The target is the CRISPR type III-B/RAMP module-associated protein Cmr5, from Pseudomonadota.

Target sequence: MNHRIRTQHYAQTAYPLVAAIKHSPIEAKYRTLALAYPTMIMQAGLAQAVGFLIAKGGEEHRKLLQHLATLLLGKDDTQKLHEDVLKADLRRYQYLTRQSLDATAWLKRYTQALLGSPNNTAGEHR

Starting minibinder sequence: SLSLAETIELIIANAKKIFAENEKAAKELKPPGSPESKEFMDFAKEFVKFVLKTSIRQAIIDHLNQ

Co-folded model of the target and the binder:
């Protein structure tokens, strides 16, 4: 029986995913995307938010979609994630949306902490 | 029910709202005009274009399937 609270699971899984983006070629672009993505889901819904990542297809878009699939499915299967979103009935779609908001909120929090830290970024560090 | 024209007007209004929200968020970044702020505005523009295009396409499809 898994005794962890769901939010602890997202936190524990999201931290290393975001940490791996630090110093990568996509760090700045991933940061911009991850900071905006929970809001994108709220603004346009899960289907359009996922569709946007697929349509843009850049390395940062693919990576964020991979992170979401890992958090929601336990594996980096972005095709299955997309299929699940497209095939969901209303109840399942609402569930996937809530879980995506919770999961991407942790990606955003760690992005703020690790990819925009006081030691690194916002023009304050020379 | 809404006409296609009325639906498109709502889609455009929603796209304008999304862009304004993202423009406000960009102003919280420092300094204005930084590479980070420019990248965010480029992202916001691309996202709004995607939402507008796909929403209008779906509205037309839905209207034709009435």

All structures and binding changes here are computed rather than measured, and reflect how a structure prediction model rates each mutant's interface.

## Mutant 1: F50W/S55A

What happens to binding when F50W/S55A is introduced into the binder's second helix? Binding is predicted to decrease, so the starting design remains the running best.

Binder F50 originally rests against target Q48, G51, F52 and A55, while binder S55 hydrogen-bonds to target Q48. The mutant cannot be placed reliably. Tryptophan may be too bulky, and alanine has no hydroxyl for that bond, but either could be responsible.

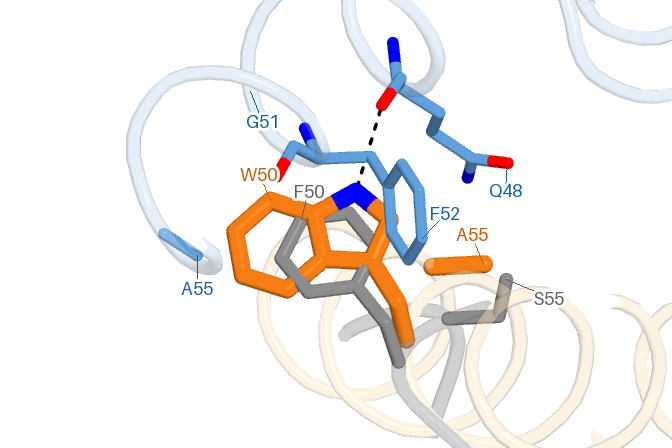
F50W/S55A beside target Q48, G51, F52 and A55, with old side chains in gray, new ones in orange and target residues in blue. Only one of the repeated predictions is pictured each time, with dashes for its possible hydrogen bonds; the discussion ignores those that don't recur across predictions.

## Mutant 2: A25D

How does A25D, in the first helix, affect complex formation? Complex formation is predicted to be disfavoured, and the replacement is dropped.

Binder A25 has no consistent contact with the target, and the mutant's binding position is uncertain. The contacts do not explain this result.

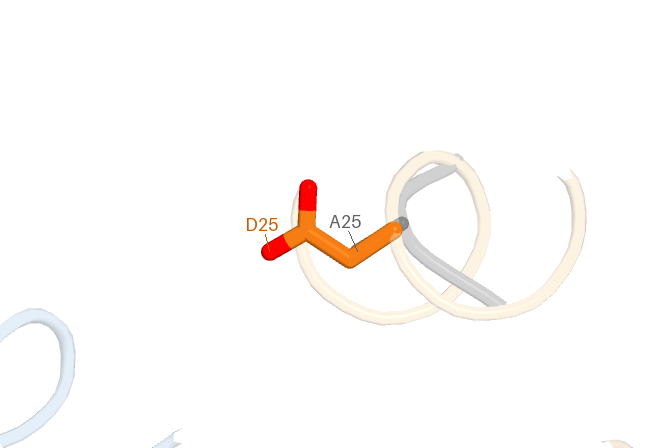
A25D laid onto the earlier design's pose, with no target residue near enough to draw.

## Mutant 3: E36S/S55H

What effect does E36S/S55H have on affinity? Predicted affinity falls sharply, and neither replacement is kept.

In the binder's second helix, E36 only grazes target R31, whereas binder S55 hydrogen-bonds to target Q48. No dependable arrangement emerges for the mutant. A histidine ring may fit poorly where a small hydroxyl sat, although E36S could also contribute.

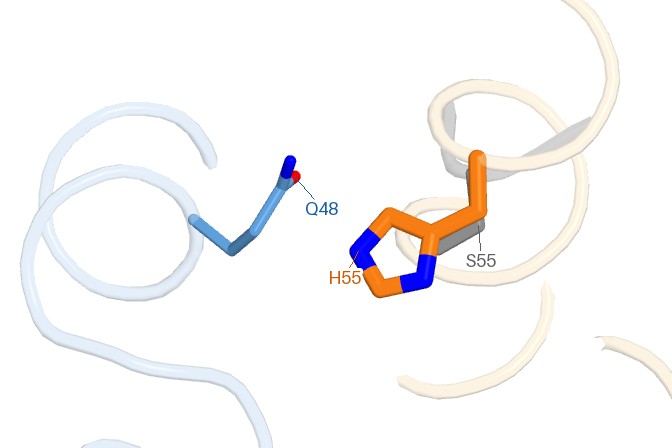
S55H beside target Q48.

## Mutant 4: E21L

Is E21L likely to hurt the interaction? Yes, it is predicted to hurt it badly, so the glutamate stays.

From the first helix, binder E21 hydrogen-bonds to target Q43. Leucine's side chain cannot make that bond, and the model finds no convincing way to seat the mutant. This suggests that a polar group suits this spot beside the glutamine.

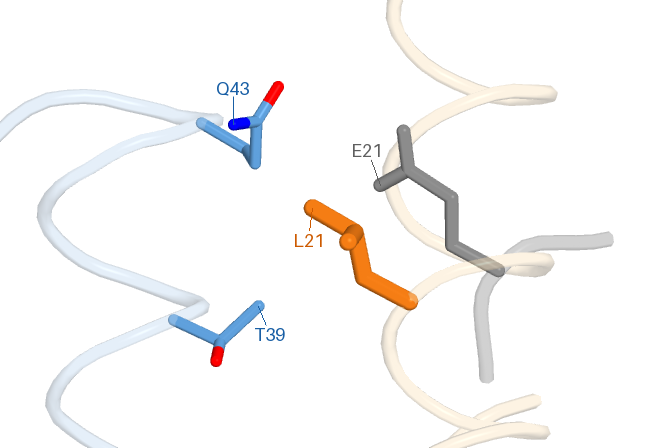
E21L with target T39 and Q43.

## Mutant 5: F50T

Would F50T strengthen the binder's grip? No, the modelled grip is much weaker, and the running best is unchanged.

The ring of binder F50 covers target Q48, G51, F52 and A55. Glycine and alanine leave room on a helix surface for a broad side chain to lie close. Small, polar threonine probably cannot fill that space, and the mutant has no well-defined bound position.

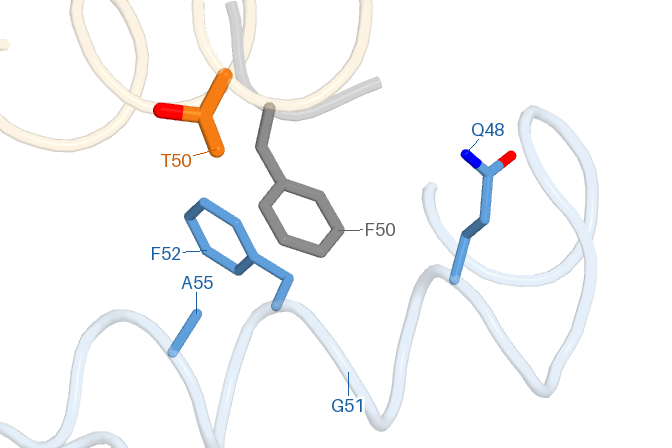
F50T laid onto the earlier design's pose, with target Q48, G51, F52 and A55.

## Mutant 6: I18S

If I18S is introduced, what happens to binding? Binding is expected to decrease, so the isoleucine is retained.

Binder I18, in the first helix, leans against target Q43. With serine there, the complex is too uncertain to assign contacts. The shorter side chain plausibly gives up nonpolar packing that helps seat this helix.

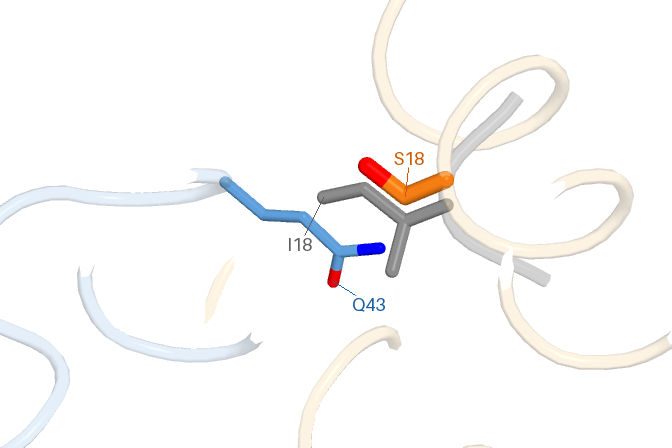
I18S next to target Q43.

## Mutant 7: I18V/F50I

What does I18V/F50I do to complex formation? Complex formation is predicted to be strongly disfavoured, and the pair is set aside.

Valine shortens the binder side chain that meets target Q43. Isoleucine replaces the flat ring over target G51, F52 and A55 with a branched shape. The mutant has no trustworthy placement although both positions remain hydrophobic, which suggests that size and shape matter at one or both.

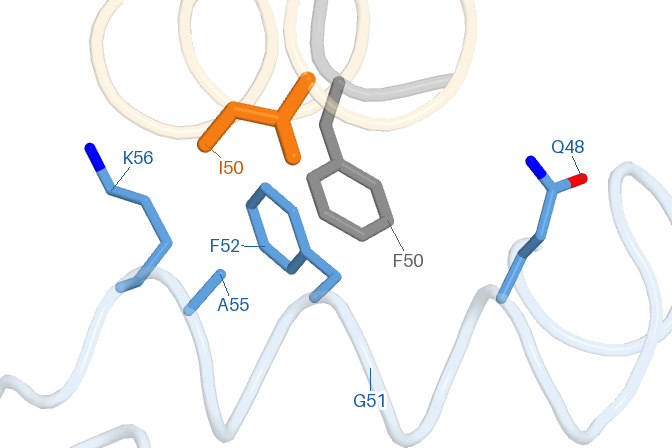
F50I laid onto the earlier design's pose, with target Q48, G51, F52, A55 and K56.

## Mutant 8: E46Y

How does affinity respond to E46Y? Computed affinity drops steeply, leaving the starting design as the running best.

Binder E46, in the second helix, lies against target F52 and forms a salt bridge with target K56. Tyrosine removes the negative charge and adds a large ring, and the mutant's contacts cannot be established. Losing the charge pair is a likely cause, perhaps along with crowding.

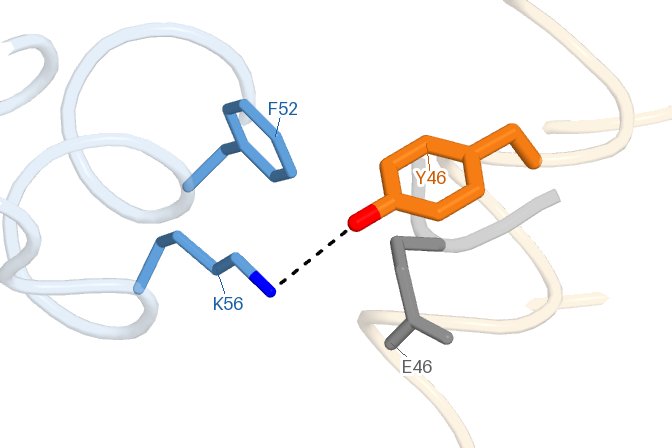
E46Y with target F52 and K56.

## Mutant 9: N22L

Is N22L likely to harm the interaction? No, it is predicted to help greatly, and this mutant becomes the running best.

Binder N22, in the first helix, hydrogen-bonds to target Q43, whereas leucine settles against target A36 and T39. Their methyl groups probably make better partners for a nonpolar side chain.

Other contacts shift too. Binder I18 now reaches target A44, binder F40 meets target L35, and binder E21 trades its hydrogen bond to target Q43 for packing against it. Broader packing appears to outweigh the lost hydrogen bonds.

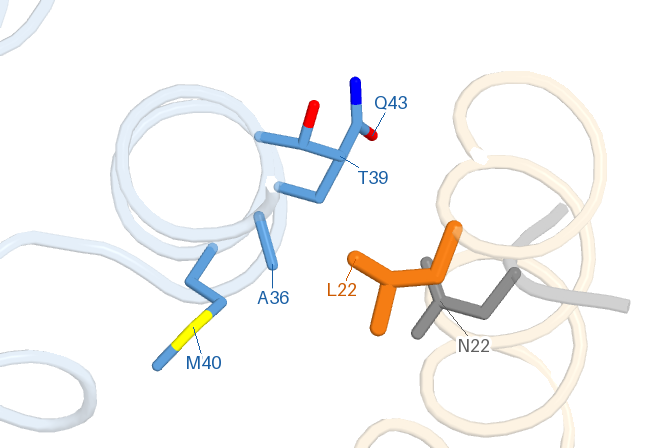
N22L among target A36, T39, M40 and Q43.

## Mutant 10: E39S/S55Y

Would E39S/S55Y tighten the binder's hold? No, the predicted hold weakens, so only N22L carries forward.

Both replacements lie in the second helix. Binder position 39 merely brushes the target before and after. Tyrosine at binder position 55 presses against target Q48 in place of serine's hydrogen bond, and binder T54 also loses its bond to that glutamine. Binder E36 gains contact with target P118. The lost hydrogen bonds are a plausible explanation, though the replacements are not tested separately.

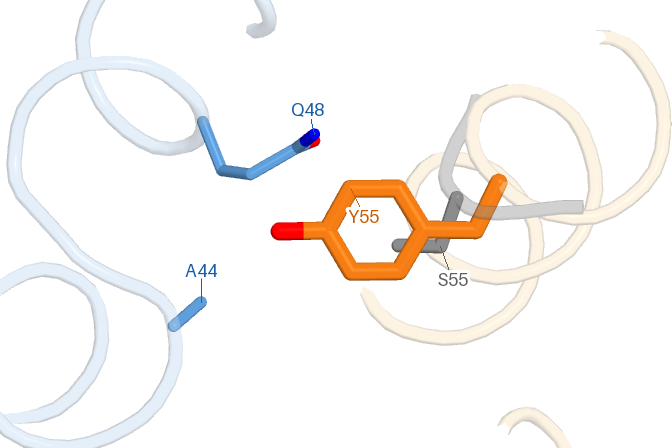
S55Y beside target A44 and Q48.

## Mutant 11: K30F

What happens to binding with K30F? Predicted binding increases, and K30F joins N22L in the running best.

Binder K30 sits in the loop between the helices and makes no lasting contact with the target. Phenylalanine reaches target L35, although binder L22 loses its contact with target A36. Covering the target's leucine with a nonpolar ring probably extends the hydrophobic interface.

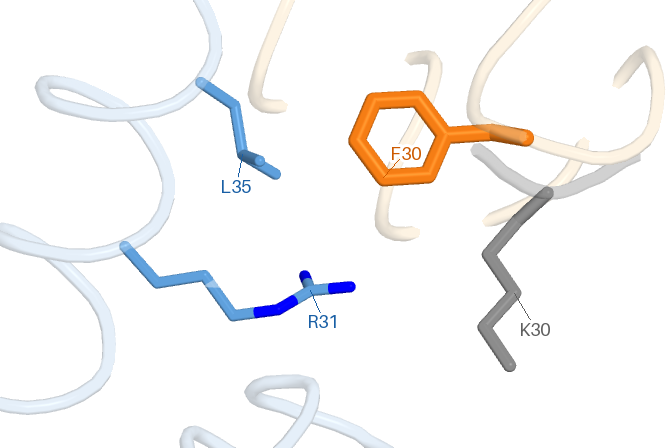
K30F with target R31 and L35.

## Mutant 12: N14S

How does N14S influence complex formation? It is predicted to leave complex formation about the same, and is not kept.

Binder N14, in the first helix, makes only glancing contact with target Q43, and serine makes no steady contact at all. There seems to be little to lose at this peripheral position.

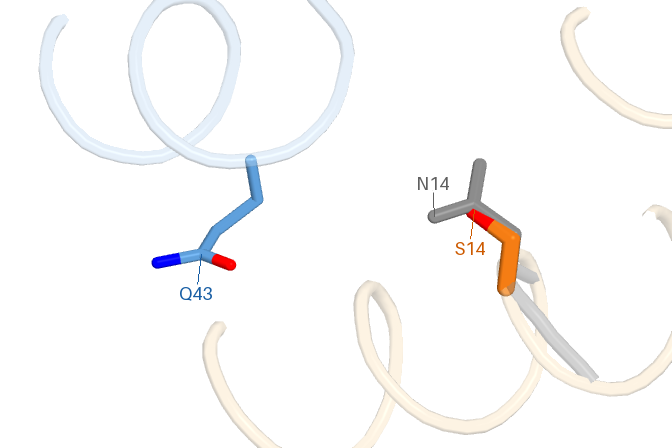
N14S and target Q43.

## Mutant 13: E21H

What is the effect of E21H on affinity? There is no discernible effect on predicted affinity, so the running best keeps its glutamate.

Binder E21 now rests against target Q43. Histidine preserves that contact and adds a hydrogen bond to the same residue. This fits a position that accepts different polar side chains. The added bond may bring little because both partners must give up bonds to water to form it.

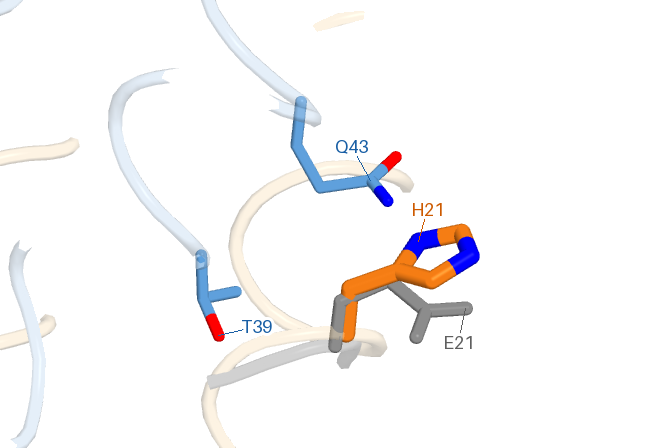
E21H near target T39 and Q43.

## Mutant 14: I18F/F50I

Is I18F/F50I likely to damage the interaction? Yes, the predicted damage is severe, and both replacements are discarded.

In the running best, binder I18 fits against target Q43 and A44, and binder F50 against target G51, F52 and A55. Swapping the residues preserves composition, yet leaves the bound arrangement unresolved. Phenylalanine may crowd the first site, or isoleucine may cover the second poorly. Both mutants containing F50I fare badly, but neither isolates it.

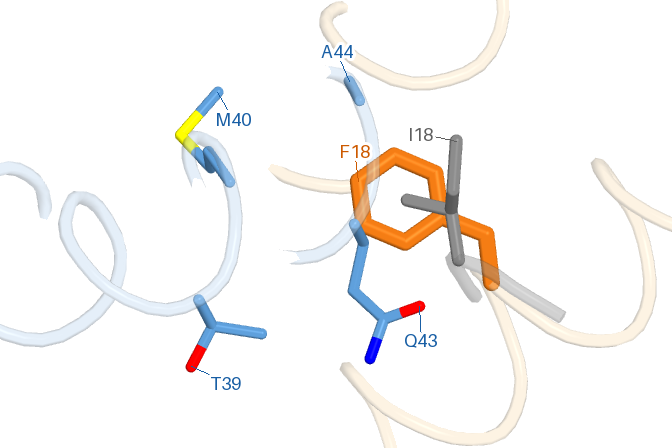
I18F among target T39, M40, Q43 and A44.

## Mutant 15: A25D/E46D

Would A25D/E46D strengthen the grip on the target? Yes, modelled binding strengthens, and both replacements enter the running best.

Binder A25 only skims target T39, whereas aspartate hydrogen-bonds to it. The shorter binder D46 keeps the salt bridge to target K56 while giving up packing against target F52 and K56. Binder L22 also regains target A36.

A25D alone is unfavourable in the starting design. The intervening replacements may position it better, or E46D may supply the benefit, so neither member of the pair can take the credit.

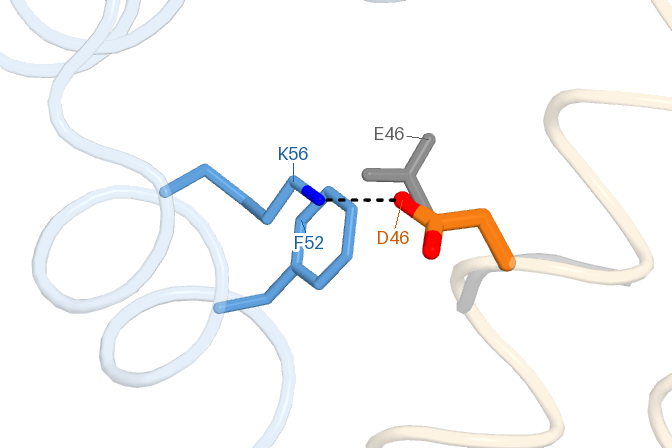
E46D with target F52 and K56.

## Mutant 16: E39Q

What happens to binding once E39Q is introduced? Binding is expected to stay put, and the replacement is not carried forward.

Binder E39 lightly touches target T32. Glutamine does likewise and also grazes target P118, while binder E36 gains a hydrogen bond to target S117. The negative charge at binder position 39 appears to matter little.

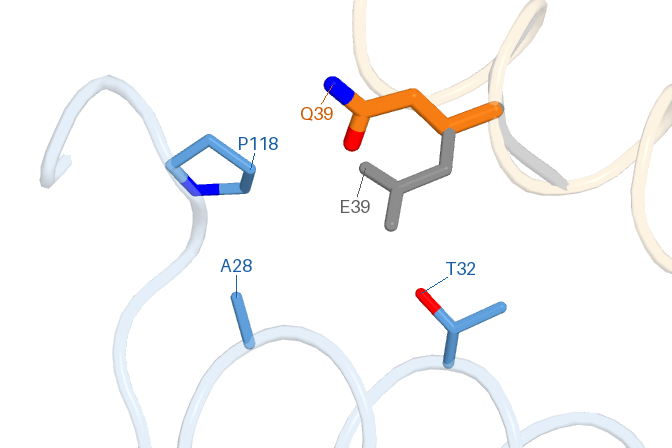
E39Q near target A28, T32 and P118.

## Mutant 17: L22R/E39L

What does L22R/E39L mean for complex formation? Complex formation is predicted to be heavily disfavoured, so the running best stands.

Arginine at binder position 22 retains contact with target T39 but loses target A36. Binder I18 also loses target A44, and binder D25 loses its hydrogen bond to target T39.

Along the second helix, binder L39 gains packing against target A28, K29 and T32, binder F40 against target T32, and binder D46 against target F52 and K56. These gains evidently do not compensate. A long, charged arginine may unsettle the first helix's fit, though a cost from E39L cannot be excluded.

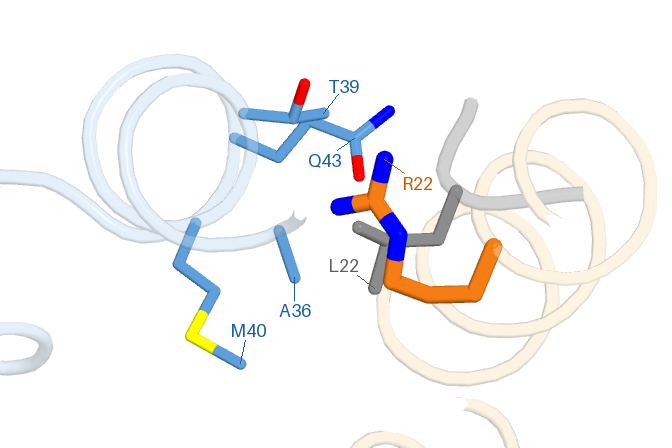
L22R among target A36, T39, M40 and Q43.

## Mutant 18: F30L

How does F30L affect affinity? Computed affinity is essentially unchanged, and the phenylalanine stays.

Binder F30 lies against target L35, while leucine only brushes target R31 and L35. Neighbouring binder L29 gains contact with target K108, which may offset the looser packing in the loop.

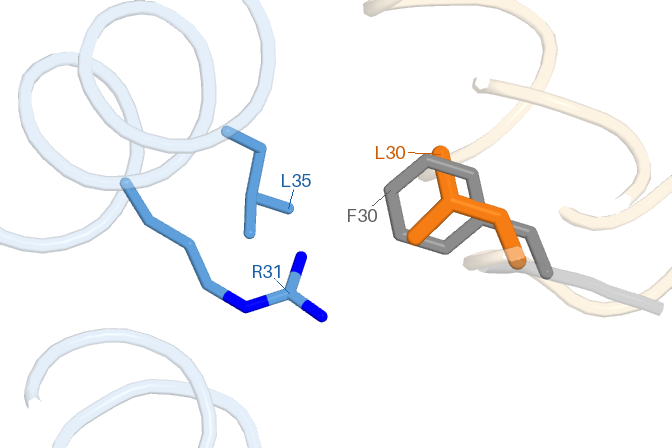
F30L beside target R31 and L35.

## What the predictions favour

The best design overall carries N22L/A25D/K30F/E46D. It is predicted to bind far better than the starting design, and its interface is modelled with confidence.

Final sequence: SLSLAETIELIIANAKKIFAELEKDAKELFPPGSPESKEFMDFAKDFVKFVLKTSIRQAIIDHLNQ

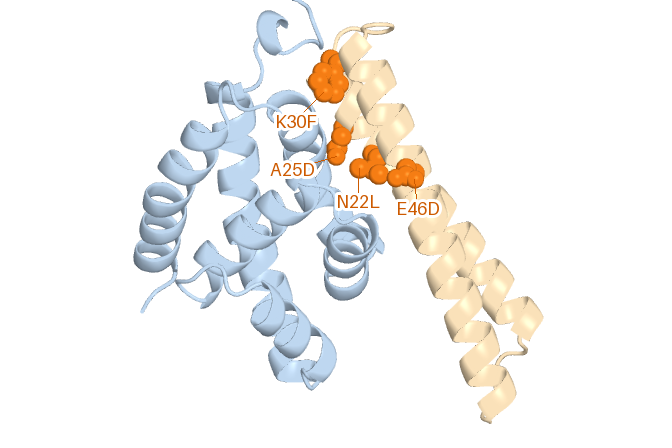
The whole final complex, with the target in pale blue, the binder in pale orange and side chains that differ from the start as orange spheres.

The predictions favour an aromatic face on the binder's second helix. Binder F50 covers target G51, F52 and A55, and every mutant that replaces it fares worse. Binder F40, F43 and F47 together cover a surface that includes target L35, A36, M40 and F52, although no replacement tests them.

On the first helix and loop, the predictions favour well-fitted nonpolar side chains: binder I18 against target Q43 and A44, binder L22 against target A36 and T39, and binder L29 and F30 against target L35. Leucine at binder position 22 gives the clearest gain, and at position 30 it serves about as well as phenylalanine.

Around this core, the favoured side chains are polar. They include glutamate or histidine at binder position 21 beside target Q43, an acidic residue at binder position 46 for target K56, and the small hydroxyl-bearing binder T54 and S55 for target Q48. Binder D25 bonds to target T39, but is supported only alongside the other retained replacements. Binder positions 14 and 39 tolerate the conservative changes tried.

The predictions argue against shrinking binder I18 or F50 to a small polar residue, putting leucine at position 21, or trading the acid at position 46 for tyrosine. Arginine at binder position 22 and rings at position 55 also look unfavourable, though that evidence comes only from paired replacements.